Ranking nanobody variants against FabZ

The target is bacterial 3-hydroxyacyl-[acyl-carrier-protein] dehydratase FabZ.

Target sequence: MELDARQIMEILPHRYPLLLVDKILHMELGKRIVGVKNVSVNEPYFQGHFPGFPLMPGVYILEAMAQVGGILMIKSLDLQVGKYAVVFAGIDEARFKKPVFPGDQLLLELEVISLKKTLSKMKGVAKVNGQVVAEAVLYAAARELSEITRKDS

Starting nanobody, numbered sequentially: QLQLVETGGGLVKPGGSLRLSCVVSGFSVNSRIMAWVRQAPGKELEWVSDILADGYGTYYADSVKGRFTISTDNAKNTLYLQMSSLKPEDTAVYYCAREKFLKSREYDYWGQGTQVTVSS

Co-folded model of the target and the binder:
Amino acid sequence: MELDARQIMEILPHRYPLLLVDKILHMELGKRIVGVKNVSVNEPYFQGHFPGFPLMPGVYILEAMAQVGGILMIKSLDLQVGKYAVVFAGIDEARFKKPVFPGDQLLLELEVISLKKTLSKMKGVAKVNGQVVAEAVLYAAARELSEITRKDS
Amino acid sequence: QLQLVETGGGLVKPGGSLRLSCVVSGFSVNSRIMAWVRQAPGKELEWVSDILADGYGTYYADSVKGRFTISTDNAKNTLYLQMSSLKPEDTAVYYCAREKFLKSREYDYWGQGTQVTVSS
Repeated sequence: MELDARQIMEILPHRYPLLLVDKILHMELGKRIVGVKNVSVNEPYFQGHFPGFPLMPGVYILEAMAQVGGILMIKSLDLQVGKYAVVFAGIDEARFKKPVFPGDQLLLELEVISLKKTLSKMKGVAKVNGQVVAEAVLYAAARELSEITRKDS
Repeated sequence: QLQLVETGGGLVKPGGSLRLSCVVSGFSVNSRIMAWVRQAPGKELEWVSDILADGYGTYYADSVKGRFTISTDNAKNTLYLQMSSLKPEDTAVYYCAREKFLKSREYDYWGQGTQVTVSS
């Protein structure tokens, strides 16, 4: 199952400048997913990271991986689009093995370790040119948007 | 059951061409990173080429760039290696392999291999 950017925006609530995933290449519900992020010099974080020395921040690599995993979680659990957000619950064993620069293409591979009604645990790997540049274990929670809103009257 | 079966090897003169095929069973060839790996007589395994899911990227060892082309045919669930301008140094057993998910250049399934011999 492939998804383009429009189809991704129908699943994920993220928008510019926080939507990072460009395409889903393959998805096996409940099991694994492969996504793509193209790293562009135009991305806002390069203005500050670092002036004159563009380097993709490691936390944005993890965020891109989490967005790919979030698509898998939403589709595997058949969560109602527009009613739920998938948020981080934890990150374990994060390693950044190689730098990522403008012009690189990230291949984002995620595999389910555990998938429960409102909680998932996934192993993720990001690759550039077939080589691992980052990895982590990602924990995500599905929350109804009404549950995230502060109690304001 | 997962199977990878290579065909298309043979004897060819220098400058000749061959097309290797790898028929995949048990999974979609476009769902995984697939590779060709070769072993020349008395040498270690040498990565030749891989193809990222659905042809999203193709990569080649420097020794074969411009001469070899990796591809897939999803309808036939088959991986190919088109070899041109063959040299005696290309003589090897060629294996089709599937890259382990979450790993790089580590393989969980291999074909039996097909012999390519480039000789006058």

All structures and binding outcomes here are computed predictions, and none comes from an experiment.

Problem 1. Where does the binder variant Phe101 to Arg stand against the starting design?

Solution. Far behind in predicted binding. In CDR3, Phe101 rests against target strand residues Arg32, Val34, Glu109, Leu110 and Glu111. With arginine, no reliable pose emerges, suggesting that this patch needs the ring's packing despite its charged residues.

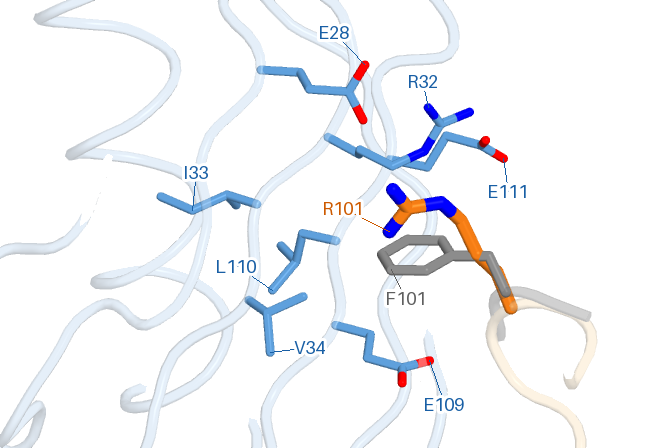
Phe101 to Arg, overlaid on the earlier pose near target Arg32, Val34 and Glu109, with the old side chain gray, the new orange and the target blue. Throughout, dashed lines are the polar contacts of just the one model drawn; the description keeps to bonds found in a majority of the models.

Problem 2. Is binding impaired by Leu102 to Gly?

Solution. Yes, severely, in the prediction. This CDR3 leucine contacts target Glu109, Glu111, Lys123 and Val125, and its backbone hydrogen-bonds to Glu109. The glycine variant cannot be placed with confidence, perhaps because it loses that packing and loosens the loop.

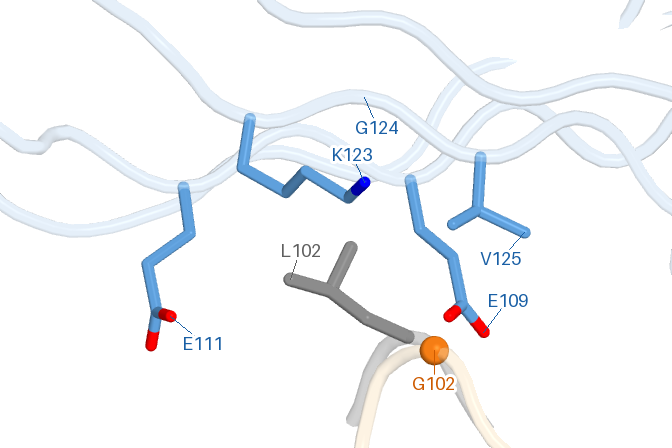
Leu102 to Gly, overlaid on the earlier pose near target Glu109, Lys123 and Val125.

Problem 3. How does Phe101 to Lys change predicted affinity?

Solution. It falls sharply, and the pose becomes uncertain. Lysine could in principle pair with the target's glutamates, but a flexible charged chain apparently cannot replace the flat ring.

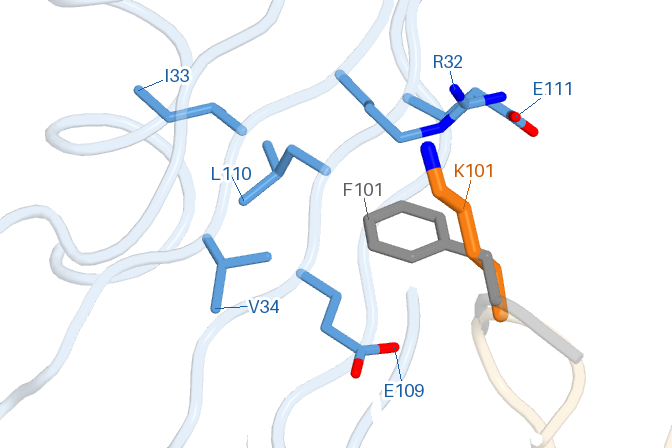
Phe101 to Lys, overlaid on the earlier pose near target Arg32, Glu109 and Glu111.

Problem 4. How should Ser104 to Ala rank against the running best?

Solution. Above it in predicted binding, so the mutation is kept. The CDR3 serine hydrogen-bonds to the backbone of target Gly130, whereas alanine only grazes Gly130 and Val132. That bond may not repay the cost of stripping water from the hydroxyl.

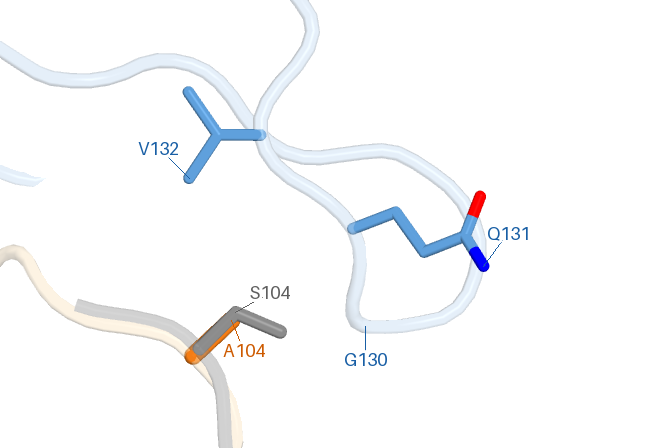
Ser104 to Ala beside target Gly130, Gln131 and Val132.

Problem 5. Where does Tyr59 to Ala with Phe101 to Ile stand?

Solution. Far behind the running best in modelled binding, with no dependable pose. The step removes both the CDR2 ring lying against target Asn129 and the CDR3 ring against target Val34, so the blame cannot be apportioned.

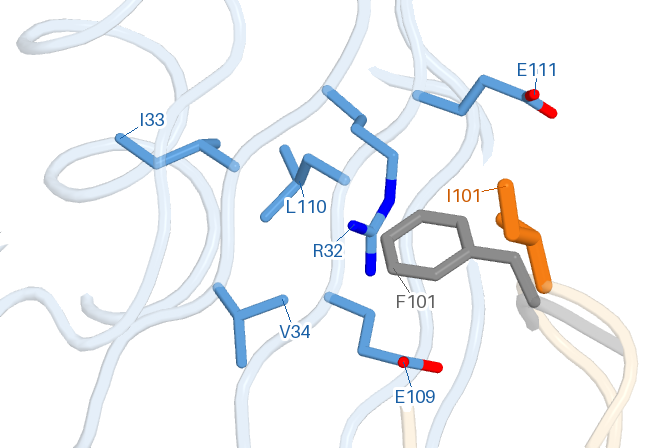
Phe101 to Ile beside target Arg32, Val34 and Glu109.

Problem 6. Does Tyr56 to Met impair binding?

Solution. Yes, it is predicted to. In CDR2, Tyr56 lies against target Lys23 and Leu25 and hydrogen-bonds to Lys23. Methionine reaches target Leu25, Val36 and Gln105 but loses Lys23, which may account for the decline.

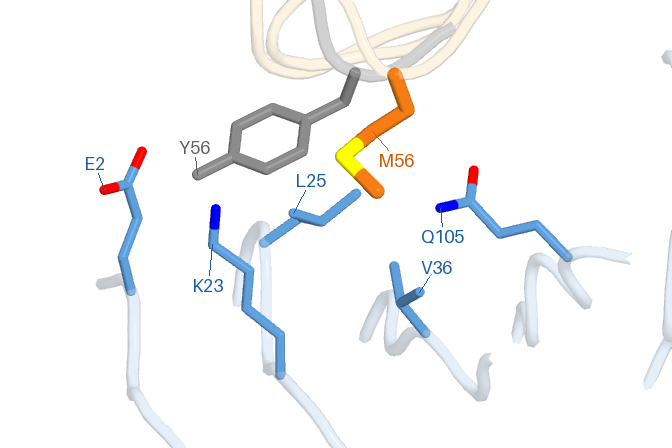
Tyr56 to Met beside target Lys23, Leu25 and Val36.

Problem 7. What happens to predicted affinity with Leu52 to His and Phe101 to His?

Solution. It drops steeply, leaving no trustworthy pose. Leu52 in CDR2 had met target Leu25 and Leu107. Both mutations bring polarity to nonpolar contacts, a plausible cost, though neither is tested alone.

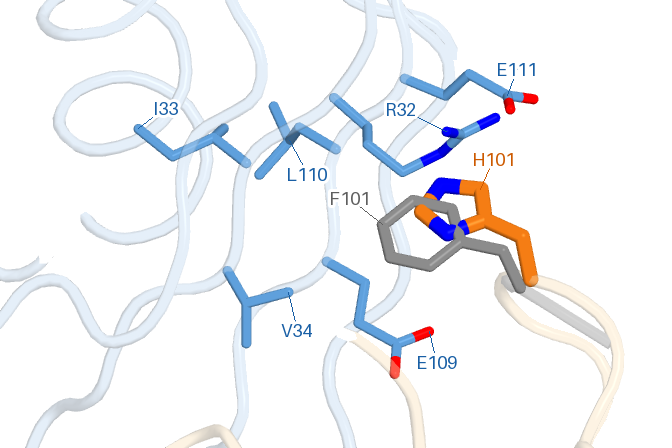
Phe101 to His, overlaid on the earlier pose near target Arg32, Val34 and Glu109.

Problem 8. How should Tyr56 to Asn be ranked?

Solution. Below the running best in computed binding. Asparagine loses the hydrogen bond to target Lys23 and merely brushes Lys23, Leu25 and Gln105. It seems too small to cover the surface that tyrosine does.

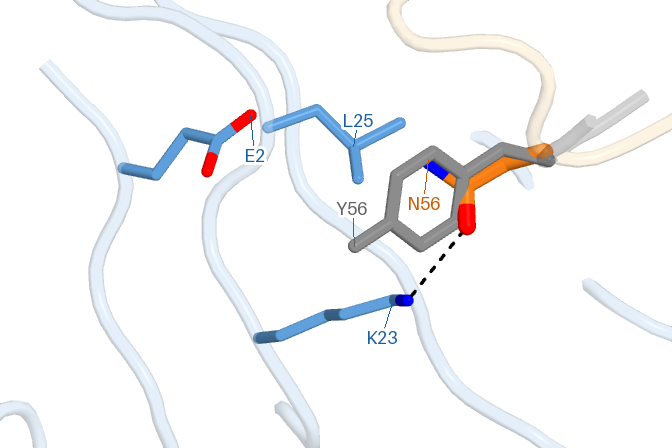
Tyr56 to Asn beside target Glu2, Lys23 and Leu25.

Problem 9. Where does Tyr56 to Trp with Phe101 to Asn place the design?

Solution. Far behind the running best in predicted binding. With the pose unresolved, tryptophan's fit against target Lys23 and Leu25 is unknown. Earlier steps suggest that losing Phe101 could suffice, but this pair cannot establish that.

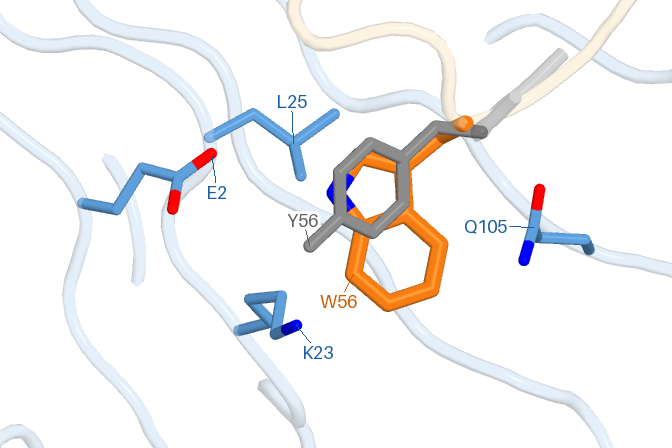
Tyr56 to Trp, overlaid on the earlier pose near target Lys23, Leu25 and Gln105.

Problem 10. Is binding impaired by Thr58 to Ile?

Solution. No, predicted binding is enhanced, and Ile58 joins Ala104 in the running best. Neither residue at this CDR2 position keeps a lasting contact with the target. However, neighbouring Tyr59 gains a hydrogen bond to the backbone of target Asn129 and packing against Gly130, so the benefit may be indirect.

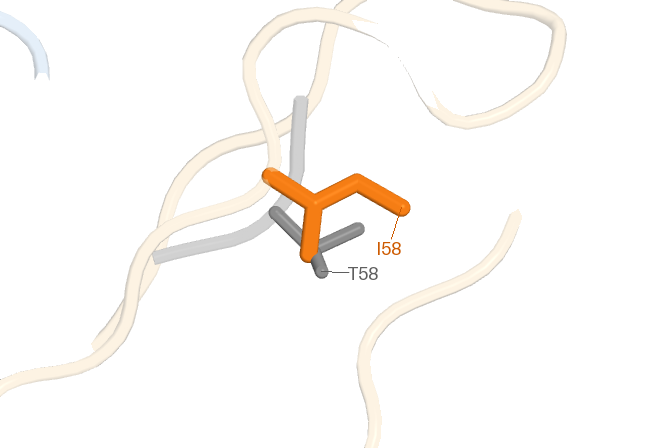
Thr58 to Ile, with no target residue near enough to draw.

Problem 11. How does predicted affinity respond to Asp54 to Arg with Gly57 to Val?

Solution. It rises, and both CDR2 mutations are carried forward. Asp54 had no stable partner, whereas Arg54 forms a salt bridge with target Glu2. Gly57 skimmed target Gln105, and valine extends that light contact to Leu25 and Leu107. Binder Ala53 also replaces Leu52 against target Leu25. Charge pairing and added nonpolar surface could each contribute.

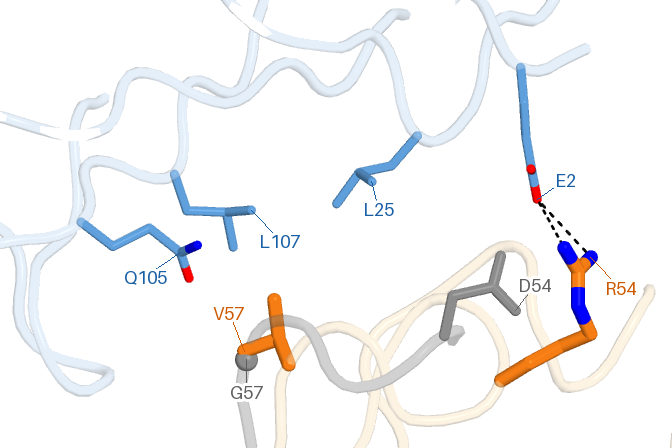
Asp54 to Arg and Gly57 to Val beside target Glu2, Leu25, Gln105 and Leu107.

Problem 12. How does Phe101 to Pro rank?

Solution. Below the running best in modelled binding. Of the ring's target partners, proline retains only Glu111. New hydrogen bonds, from binder Ser31 to target Arg32 and binder Arg105 to target Asn129, apparently fail to compensate.

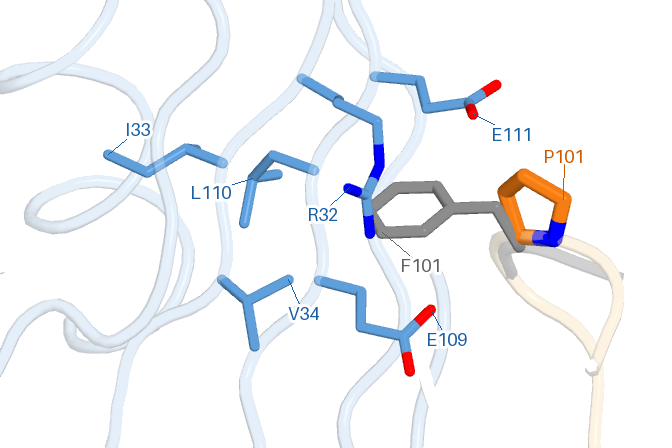
Phe101 to Pro beside target Arg32, Val34 and Glu111.

Problem 13. Where does Tyr56 to Asp with Leu102 to Ile stand?

Solution. Behind the running best in predicted binding. Aspartate keeps target Leu25, loses Lys23 and Val36, and brings a negative charge near Glu2. Binder Ala53 also leaves target Leu25. Isoleucine preserves leucine's contacts, which points toward position 56 without isolating it.

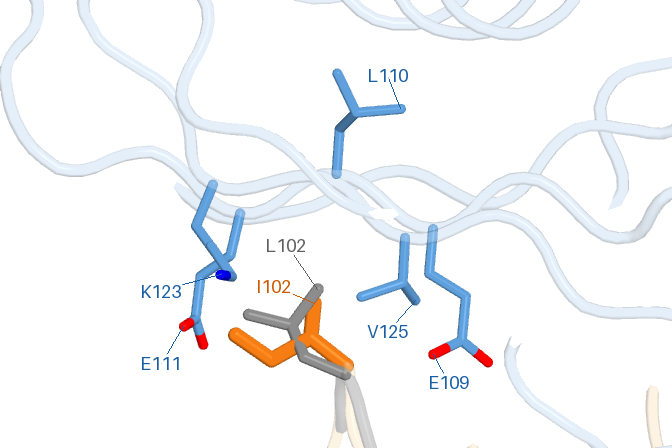
Leu102 to Ile beside target Glu109, Lys123 and Val125.

Problem 14. Does Leu102 to Tyr impair binding?

Solution. Yes, the predicted loss is large. Tyrosine still meets target Lys123 and Val125 but gives up Glu109 and Glu111, including the backbone hydrogen bond to Glu109. The bulkier ring probably pushes the loop off that strand.

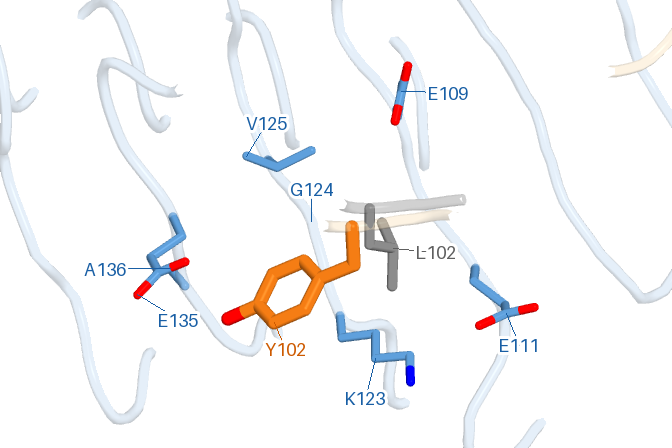
Leu102 to Tyr beside target Glu109, Lys123 and Val125.

Problem 15. What do Tyr59 to Thr and Glu99 to Asp do to predicted affinity?

Solution. They lower it. Threonine still touches target Asn129 but loses the hydrogen bond to its backbone and the contact with Gly130. In CDR3, Glu99's salt bridge to target Lys127 dwindles to a glancing contact. Either shorter side chain may lack reach, and contacts gained by binder Leu52 and Arg105 do not rescue the pair.

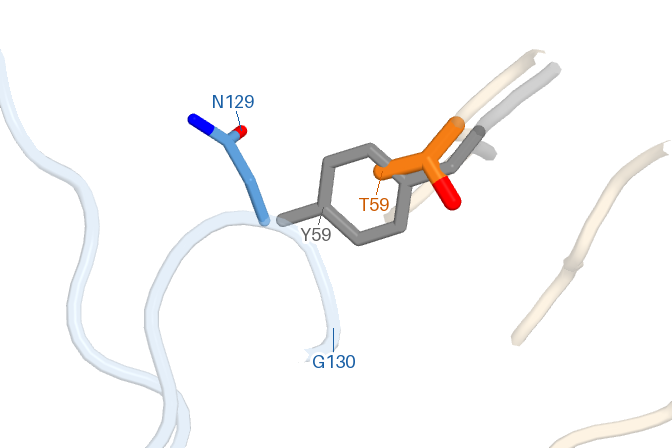
Tyr59 to Thr beside target Asn129 and Gly130.

Problem 16. How should Phe101 to Met with Lys103 to Glu be ranked?

Solution. Below the running best in computed binding. Methionine keeps the ring's target partners except Leu110, and Glu103 retains the backbone hydrogen bond to target Lys127. Poorer packing or the reversed charge could be responsible; the contacts do not settle which.

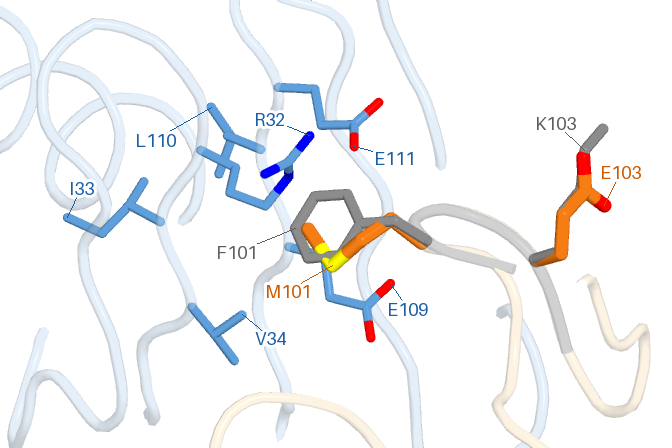
Phe101 to Met and Lys103 to Glu, with target Arg32, Val34 and Leu110.

Problem 17. Where does Phe101 to Leu stand?

Solution. Behind the running best in predicted binding. Leucine holds only target Arg32, although binder Ser31 and Arg105 gain the hydrogen bonds seen with proline. Hydrophobicity alone seems insufficient without the ring's breadth.

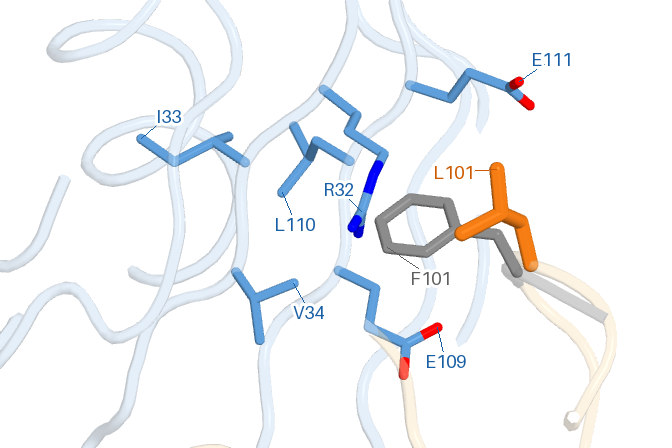
Phe101 to Leu beside target Arg32, Val34 and Glu109.

Problem 18. Is binding impaired by Tyr56 to Arg with Leu102 to Val?

Solution. Yes, according to the prediction. Arginine keeps target Leu25 and forms a salt bridge with Glu2, but loses packing against Lys23 and Val36 and sits near Lys23's positive charge. Valine keeps the backbone bond to target Glu109 but no longer reaches Glu111. Either mutation could carry the cost.

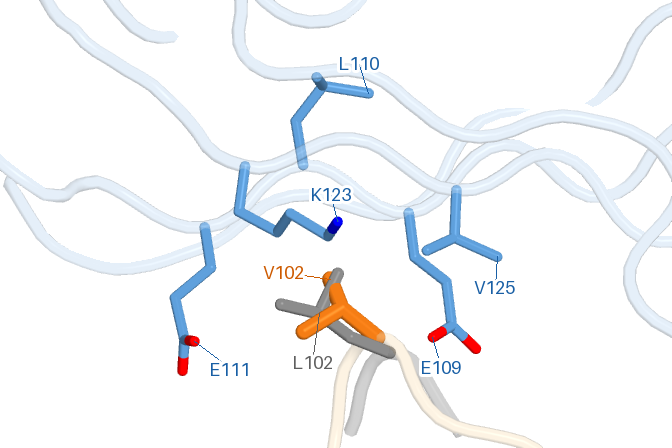
Leu102 to Val beside target Glu109, Glu111 and Val125.

The best design overall combines Asp54 to Arg, Gly57 to Val, Thr58 to Ile and Ser104 to Ala. Its predicted binding is far better than the starting design's, and its interface is modelled with confidence.

Final sequence: QLQLVETGGGLVKPGGSLRLSCVVSGFSVNSRIMAWVRQAPGKELEWVSDILARGYVIYYADSVKGRFTISTDNAKNTLYLQMSSLKPEDTAVYYCAREKFLKAREYDYWGQGTQVTVSS

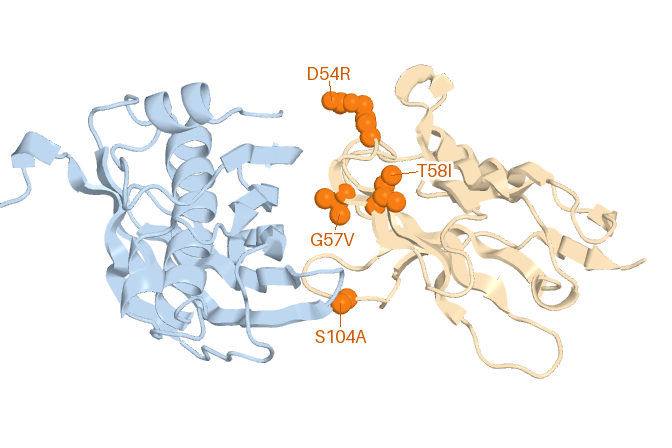
The final complex, with the target pale blue, the binder pale orange and side chains that differ from the start as orange spheres.

Against FabZ, the predictions favor a binder anchored on the target's strands by CDR3. Phenylalanine at 101 spans the patch around target Val34, while a medium aliphatic side chain at 102, preferably leucine, meets target Val125 and permits the backbone bond to Glu109. In CDR2, they favor tyrosine at 56 against target Lys23 and Leu25.

Paired mutations give less direct support for binder Tyr59 at target Asn129, binder Glu99 at target Lys127, and binder Arg54 at target Glu2, accompanied by binder Val57. The binder's Ile58 and Ala104 are favored despite little or no direct contact.

The predictions argue against charged residues, proline or leucine at 101, glycine or tyrosine at 102, and methionine or asparagine at 56. In these variants, a new polar contact does not make up for lost aromatic packing.